# Designing a minibinder for an SDR family oxidoreductase

The target is an SDR family oxidoreductase from Lactobacillaceae, or possibly one domain of it.

Target sequence: MKTVLVLGSQKPTARLAIHELSGRDDVHLIELDDEQVDVTYEKTYLPFISDVNIIISFLGPLDVDIAFEGLFDAIRASEVTLTNFVMISTAGIDNEVTGTLQFPAGVSDVNEYLKQQRYAIKVVDEAEIPYTVIRPVTVVDQVAGPVKVYDEGEKMPTGFVSRETVARVAVQSAVEHQYVNQSIGLFQNKKDV

Starting binder sequence: MKLRKESYTEEELRKIVDEFVEEQKEELERGATLEEVKDKARKVFAENDQLFPYKRRFFEALR

Here is the predicted structure of the unmutated complex.
Amino acid sequence: MKTVLVLGSQKPTARLAIHELSGRDDVHLIELDDEQVDVTYEKTYLPFISDVNIIISFLGPLDVDIAFEGLFDAIRASEVTLTNFVMISTAGIDNEVTGTLQFPAGVSDVNEYLKQQRYAIKVVDEAEIPYTVIRPVTVVDQVAGPVKVYDEGEKMPTGFVSRETVARVAVQSAVEHQYVNQSIGLFQNKKDV
Amino acid sequence: MKLRKESYTEEELRKIVDEFVEEQKEELERGATLEEVKDKARKVFAENDQLFPYKRRFFEALR
């Protein structure tokens, strides 16, 4: 039995991931809706964080940096040992995308947004736990299909990736320990069927 | 906000952030929304690398 905490549980991509996780008999879910609680506040996590084995974060677009600071303060205070941490960030974080990306609604200053994302990743990296950063290009509601995975440091094209594909990769990364200690870019050509 | 020195002590940085908190609390009293204050703060911290590690101090003080 693995306890999986899903941050940003109300988000459409998170709902797809939760649906997939709910089909597993080896998973216990804790869902945290950041519209209902303050995810930047350390005390938000203290009642349950010691029971958590795996975290999947769908938090964003903004304030992920201070949310992860609060989260990892709670992890340190509770002395819990995570076996995995998976976060959804964005393509473009390391100037690796050739072309123009559309960033999520609510992002009015792309440089500020990318700085927040890079700082959030630094918080996770400095915690010295197994983790995966997922860097999707523009997420859309299109048919799931074959995904192209780009390594950290590899140039990648701008484009689209289905929400269902991002959710599937997040779940596989988290519970099947795929892509441990990697930053992966996700890209899907349109309608490859 | 613009920082004038190449480096600041931790005490100086905390003091700068605390003064910024007080200025923004005054803006709230003058009718600024919490959203407006948070947006301004995000920009200030993003523009000032030395202050960025103290961003959470600001947000906690608004609570």

All structures and binding outcomes here come from computation, and none has been measured.

## Mutant 1

Do p.Arg42Leu and p.Phe59Tyr loosen the binder's hold on the target? Yes, the predicted hold is greatly reduced. In the starting design, Arg42 on helix 2 packs against the target's Leu62 and Glu112 and forms a salt bridge with its Asp63, while Phe59 on helix 3 rests on target Ile66. Leucine cannot form that bridge, and tyrosine adds a polar hydroxyl near a hydrophobic residue. Either could be responsible, as the mutant has no reliable pose to inspect.

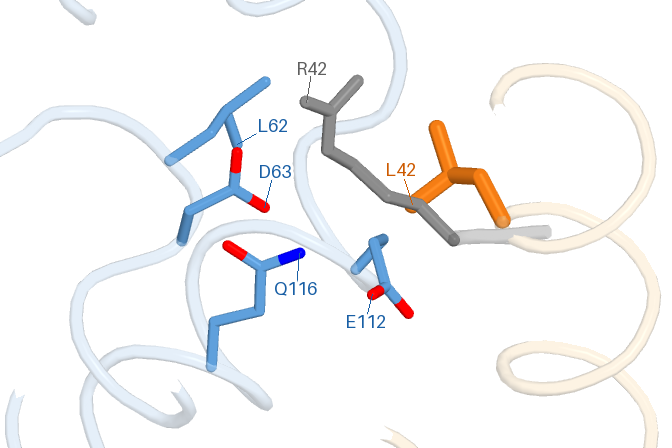
The p.Arg42Leu substitution, with the old side chain in gray, the new in orange, and target Leu62, Asp63 and Glu112 in blue. Each close-up shows one of several predicted models, with close polar atoms joined by dashes; the discussion ignores those that don't recur across predictions.

## Mutant 2

What do p.Pro53Arg and p.Phe59Ala do to affinity? Predicted affinity falls sharply, and the binder's placement becomes uncertain. Its loop residue Pro53 only grazes target Tyr119, but may stiffen the approach to helix 3. Alanine at 59 also removes the ring that covers target Ile66.

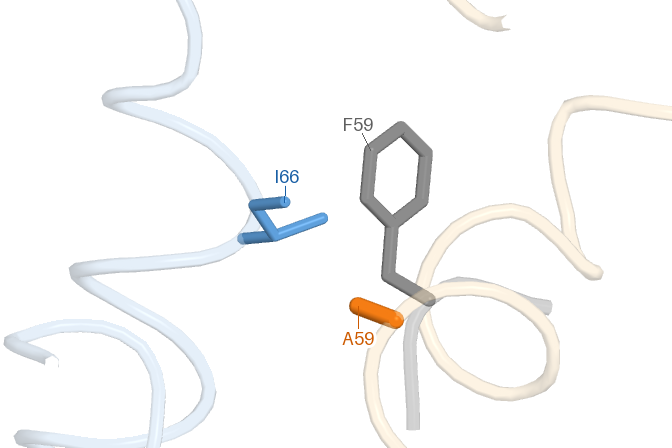
The p.Phe59Ala substitution beside target Ile66.

## Mutant 3

Does a mutant with p.Arg56Glu and p.Arg63Met outperform the current lead, still the starting design? No, it is predicted to do far worse, with no dependable pose. The binder's Arg56 packs on target Glu69 and pairs with Asp73. Its terminal Arg63 pairs with target Asp38, hydrogen-bonds to Thr40 and packs on Tyr41. Both salt bridges become impossible, and the new glutamate probably repels its acidic neighbours.

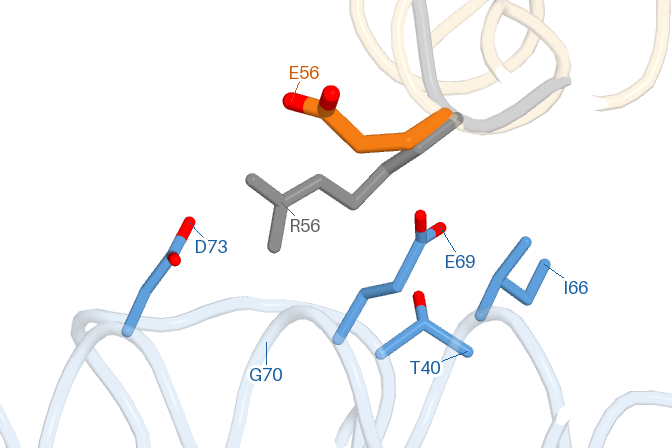
The p.Arg56Glu substitution, overlaid on the earlier design's pose, near target Glu69 and Asp73.

## Mutant 4

Would p.Asp39Glu and p.Phe52Tyr make the binder bind any differently? Yes, more strongly in the prediction. On helix 2, Asp39 has no steady target contact, whereas the longer glutamate hydrogen-bonds to target Ser108. In the loop, Tyr52 keeps phenylalanine's packing on target Lys115 and Tyr119, and adds packing and a hydrogen bond with Asp65. The binder's Lys55 also gains a salt bridge to target Glu112. Either substitution may drive the gain, and both pass into the current lead.

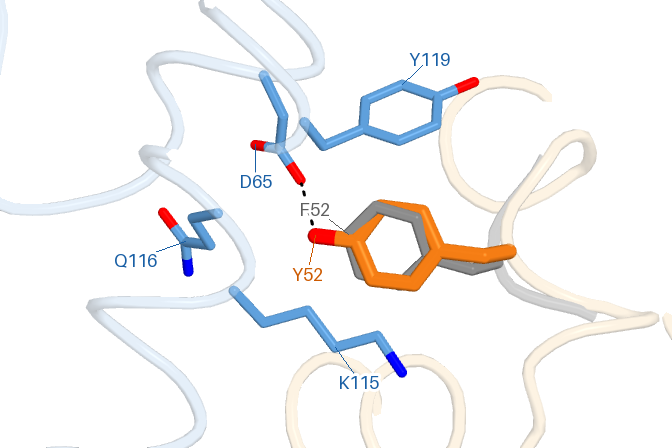
The p.Phe52Tyr substitution among target Asp65, Lys115 and Tyr119.

## Mutant 5

Do p.Asp49Ser and p.Arg56Asp leave the target bound more firmly? No, much less firmly by prediction, and no clear pose emerges. The binder's loop residue Asp49 forms a salt bridge with target Lys115, which neutral serine cannot reproduce. Aspartate at 56 presumably turns an attraction to target Asp73 into repulsion.

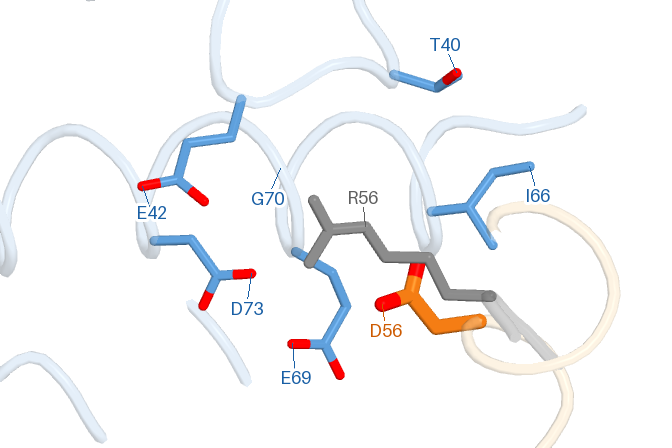
The p.Arg56Asp substitution near target Ile66, Glu69 and Asp73.

## Mutant 6

Is the hold reduced by p.Ala46His and p.Arg56Ile? Yes, the modelled hold is weaker. On helix 2, His46 keeps alanine's packing on target Glu112 and its backbone hydrogen bond to Lys115, and adds packing on Asn111 and Lys115. Ile56 still lies against target Ile66 and Glu69 but loses the salt bridge to Asp73. The bridge from binder Lys55 to target Glu112 also disappears. Extra packing apparently fails to repay the lost charge pairs.

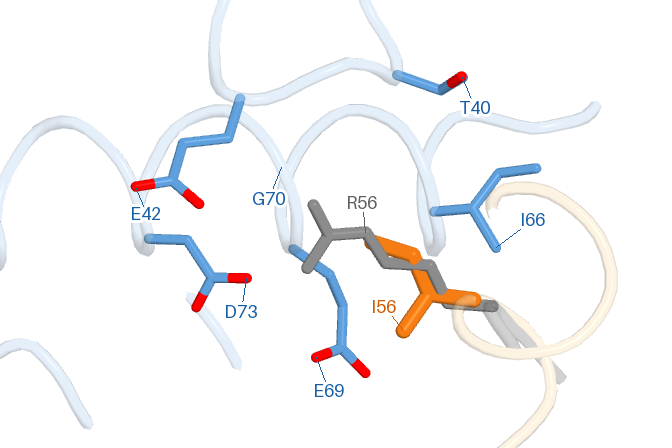
The p.Arg56Ile substitution near target Ile66, Glu69 and Asp73.

## Mutant 7

How does affinity respond to p.Arg56Trp and p.Arg63Leu? Computed affinity drops steeply, and the binder cannot be placed with confidence. Both new side chains offer hydrophobic surface, but neither can pair with a carboxylate. Leaving target Asp73 and Asp38 without partners is a plausible cause.

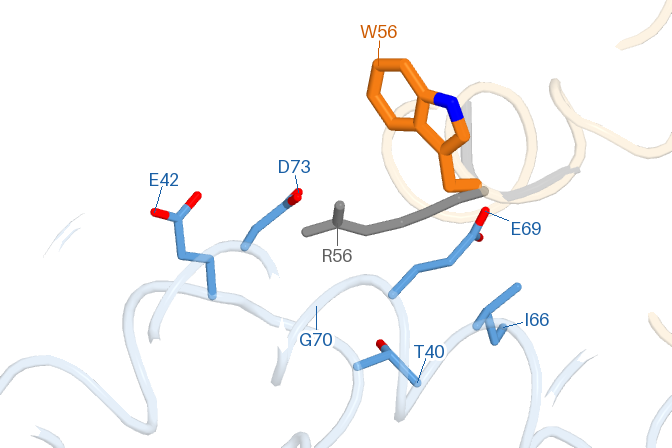
The p.Arg56Trp substitution, overlaid on the earlier design's pose, near target Ile66, Glu69 and Asp73.

## Mutant 8

Does combining p.Arg42Tyr, p.Arg56Leu and p.Arg63Leu beat the current lead? No, the mutant falls far short in predicted binding and lacks a convincing pose. The three arginines pair with target Asp63, Asp73 and Asp38, respectively. Uncharged replacements probably suit this acidic surface poorly, though their separate costs are unknown.

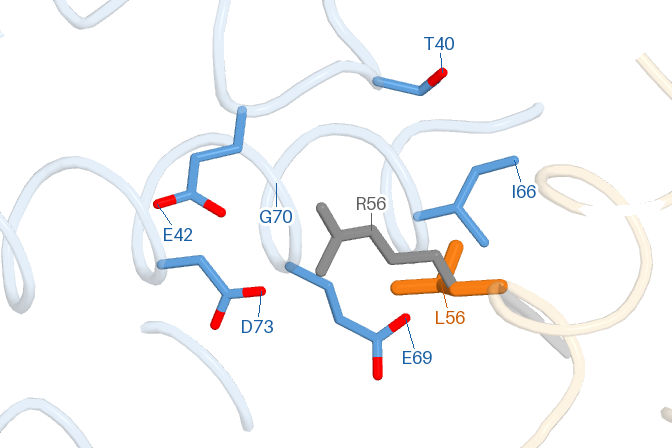
The p.Arg56Leu substitution, overlaid on the earlier design's pose, near target Ile66, Glu69 and Asp73.

## Mutant 9

Would binding change with p.Lys43Asn and p.Tyr52His? Yes, it is expected to be far weaker, with the pose unresolved. Lys43, on helix 2, only brushes target Asp109 and Glu112, so its contacts explain little. Histidine at 52 is smaller than tyrosine and may be unable to reach target Asp65 while also packing on Lys115 and Tyr119.

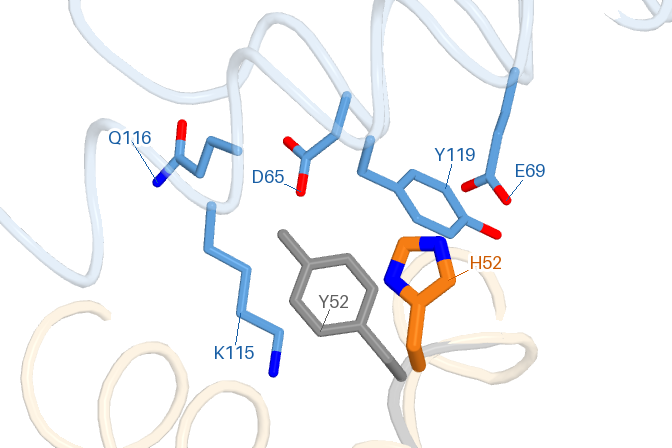
The p.Tyr52His substitution, overlaid on the earlier design's pose, among target Asp65, Lys115 and Tyr119.

## Mutant 10

Is the target held more firmly with p.Tyr52Trp, p.Lys55Arg and p.Arg63Gln? No, the predicted grip is much looser, and no trustworthy arrangement appears. Lys55, on helix 3, packs on target Asp65 and Ile66 and forms salt bridges with Asp65 and Glu112. Arginine preserves its charge but changes its shape, while tryptophan at 52 adds bulk and lacks the hydroxyl. Glutamine at 63 gives up the charge that pairs with target Asp38, which might be damaging enough alone.

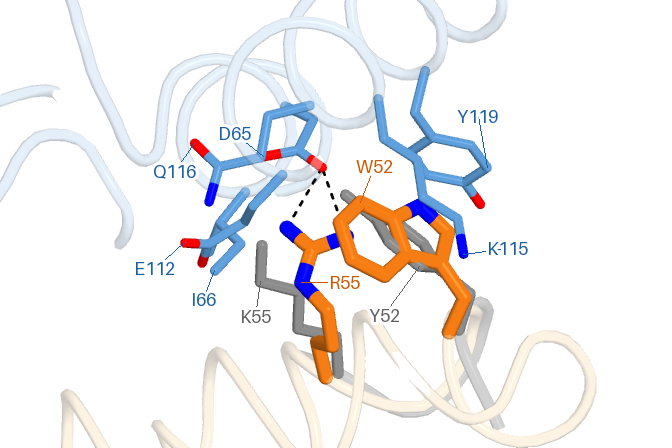
The p.Tyr52Trp and p.Lys55Arg substitutions near target Asp65, Glu112, Lys115 and Tyr119.

## Mutant 11

Do p.Ala46Pro, p.Tyr52Phe and p.Phe59Ile weaken the hold? Yes, severely in the model, which finds no reliable pose. Proline may distort helix 2 where the binder's backbone hydrogen-bonds to target Lys115, and isoleucine replaces the ring on target Ile66. Phenylalanine at 52 forfeits the hydrogen bond to target Asp65, but the starting design docks with that residue, so it is unlikely to be the whole explanation.

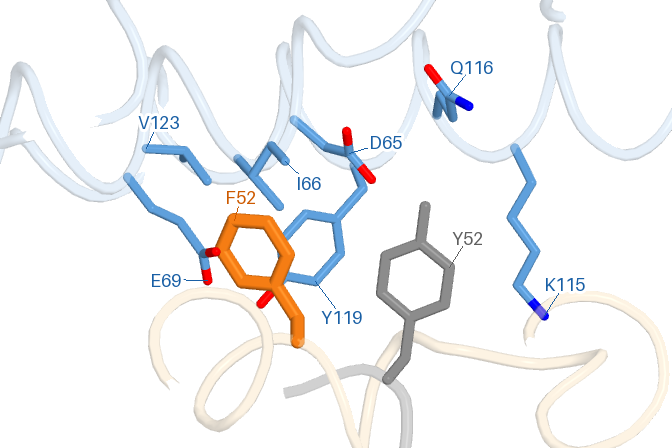
The p.Tyr52Phe substitution, overlaid on the earlier design's pose, among target Asp65, Lys115 and Tyr119.

## Mutant 12

What is the effect of p.Arg42Ile and p.Arg63Gly on affinity? Predicted affinity decreases greatly, leaving the docking in doubt. Isoleucine might still pack on target Leu62, but cannot pair with target Asp63. Glycine removes the entire side chain that meets target Asp38, Thr40 and Tyr41, so two likely anchors go together.

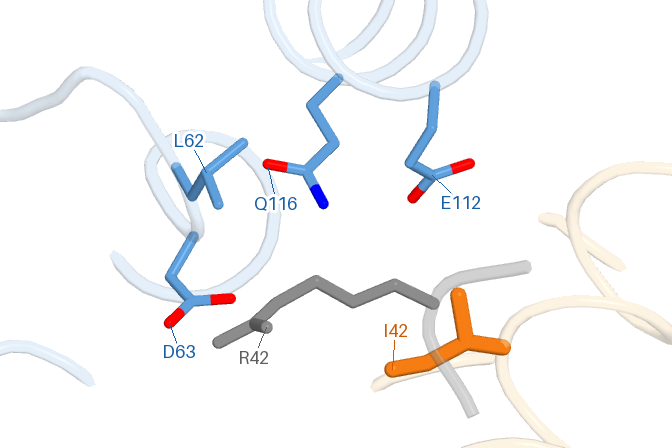
The p.Arg42Ile substitution near target Leu62, Asp63 and Glu112.

## Mutant 13

Does a binder carrying p.Asp49Glu, p.Lys55Asn and p.Arg63Tyr surpass the current lead? No, it is predicted to bind much worse, without a settled pose. Glu49 keeps the negative charge that suits target Lys115, although with a longer reach. The likelier problem is the loss of positive charge at 55 and 63, which pair with target Asp65, Glu112 and Asp38.

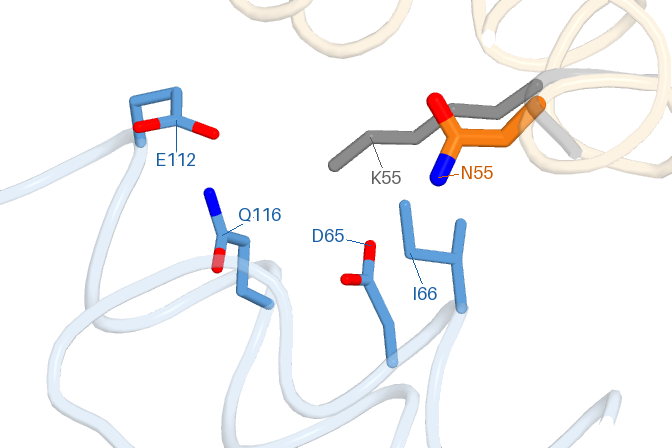
The p.Lys55Asn substitution, overlaid on the earlier design's pose, near target Asp65, Ile66 and Glu112.

## Mutant 14

Would p.Phe59Trp and p.Glu60Asp, both on helix 3, alter binding? Yes, modelled binding is stronger. Trp59 keeps the contact with target Ile66 and extends to Thr40, while neither residue at 60 steadily touches the target. Elsewhere, the binder's Lys43 gains a backbone hydrogen bond to target Glu112, and its Arg56 adds a salt bridge to target Glu42 and packing on Asp73. Binder Lys55 loses its bridge to target Glu112. The broader ring is a plausible source of the gain, though it is not tested alone. Both substitutions join the current lead.

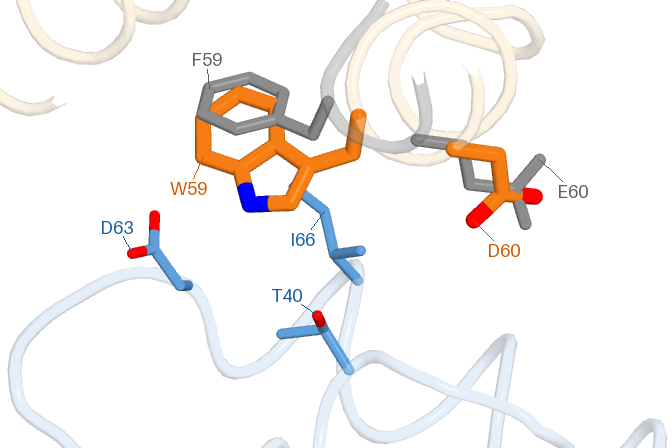
The p.Phe59Trp and p.Glu60Asp substitutions, shown with target Thr40, Asp63 and Ile66.

## Mutant 15

Do p.Arg42Lys and p.Lys43Asp give a firmer complex? No, the computed complex is far weaker and its geometry uncertain. Lysine at 42 stays positive but may not match arginine's reach to target Asp63. At 43, where lysine makes a backbone hydrogen bond with target Glu112, aspartate brings negative charge near that residue and Asp109. Repulsion could explain the result, so lysine at 42 is not ruled out.

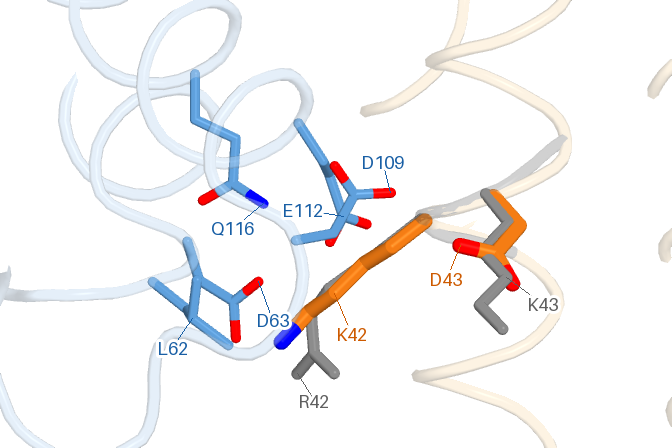
The p.Arg42Lys and p.Lys43Asp substitutions, overlaid on the earlier design's pose, near target Asp63, Asp109 and Glu112.

## Mutant 16

Does the hold suffer with p.Lys15Glu, p.Lys43Met and p.Arg56Lys? No, it is predicted to become firmer. Position 15, on helix 1, has no steady target contact before or after. Met43 exchanges the backbone hydrogen bond for packing on target Asp109 and Glu112, which a long, uncharged side chain can do without repulsion. Lys56 loses the bridge to target Glu42 and the packing on Asp73, but keeps the Asp73 salt bridge and the packing on Ile66 and Glu69. The contacts do not reveal which substitution helps, and all three are kept.

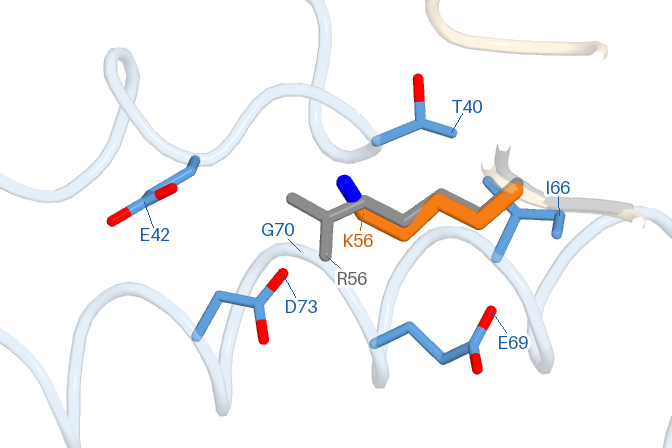
The p.Arg56Lys substitution near target Glu42, Ile66, Glu69 and Asp73.

## The resulting design

Mutant 16 is the best design overall, with a confidently modelled interface and far better predicted binding than the start. It carries p.Lys15Glu, p.Asp39Glu, p.Lys43Met, p.Phe52Tyr, p.Arg56Lys, p.Phe59Trp and p.Glu60Asp.

Final binder sequence: MKLRKESYTEEELREIVDEFVEEQKEELERGATLEEVKEKARMVFAENDQLYPYKKRFWDALR

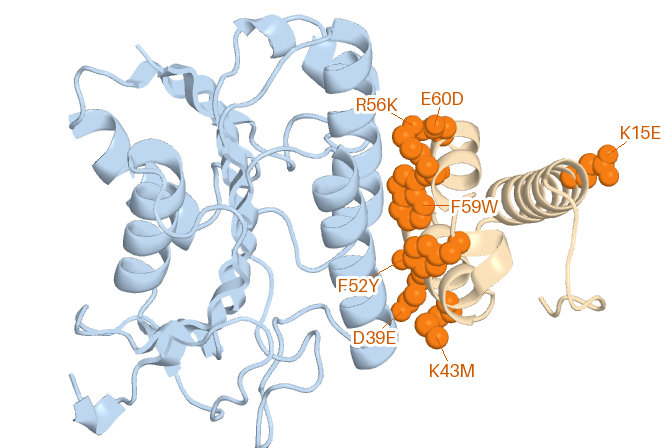
The whole final complex, with the target in pale blue, the binder in pale orange, and side chains that differ from the start as orange spheres.

## What this target wants

The predictions favor positive charges facing a largely acidic site: binder Arg42 for target Asp63, Lys55 for Asp65, lysine or arginine at 56 for Asp73, and Arg63 for Asp38, Thr40 and Tyr41. The target's basic Lys115 is met by binder Asp49 and the backbone of Ala46.

They also favor well-fitted packing. Binder Tyr52 lies on target Lys115 and Tyr119 while hydrogen-bonding to Asp65, Trp59 covers target Thr40, Asp63 and Ile66, and Met43 rests on target Asp109 and Glu112.

The predictions argue against replacing binder Arg42 or Arg63, removing the positive charge at 55 or 56, placing an acid at 43 or 56, putting proline at 46, or shrinking the side chain at 59. Because every mutant combines substitutions, these preferences are inferences, best supported where the pattern repeats, at binder positions 42, 56 and 63.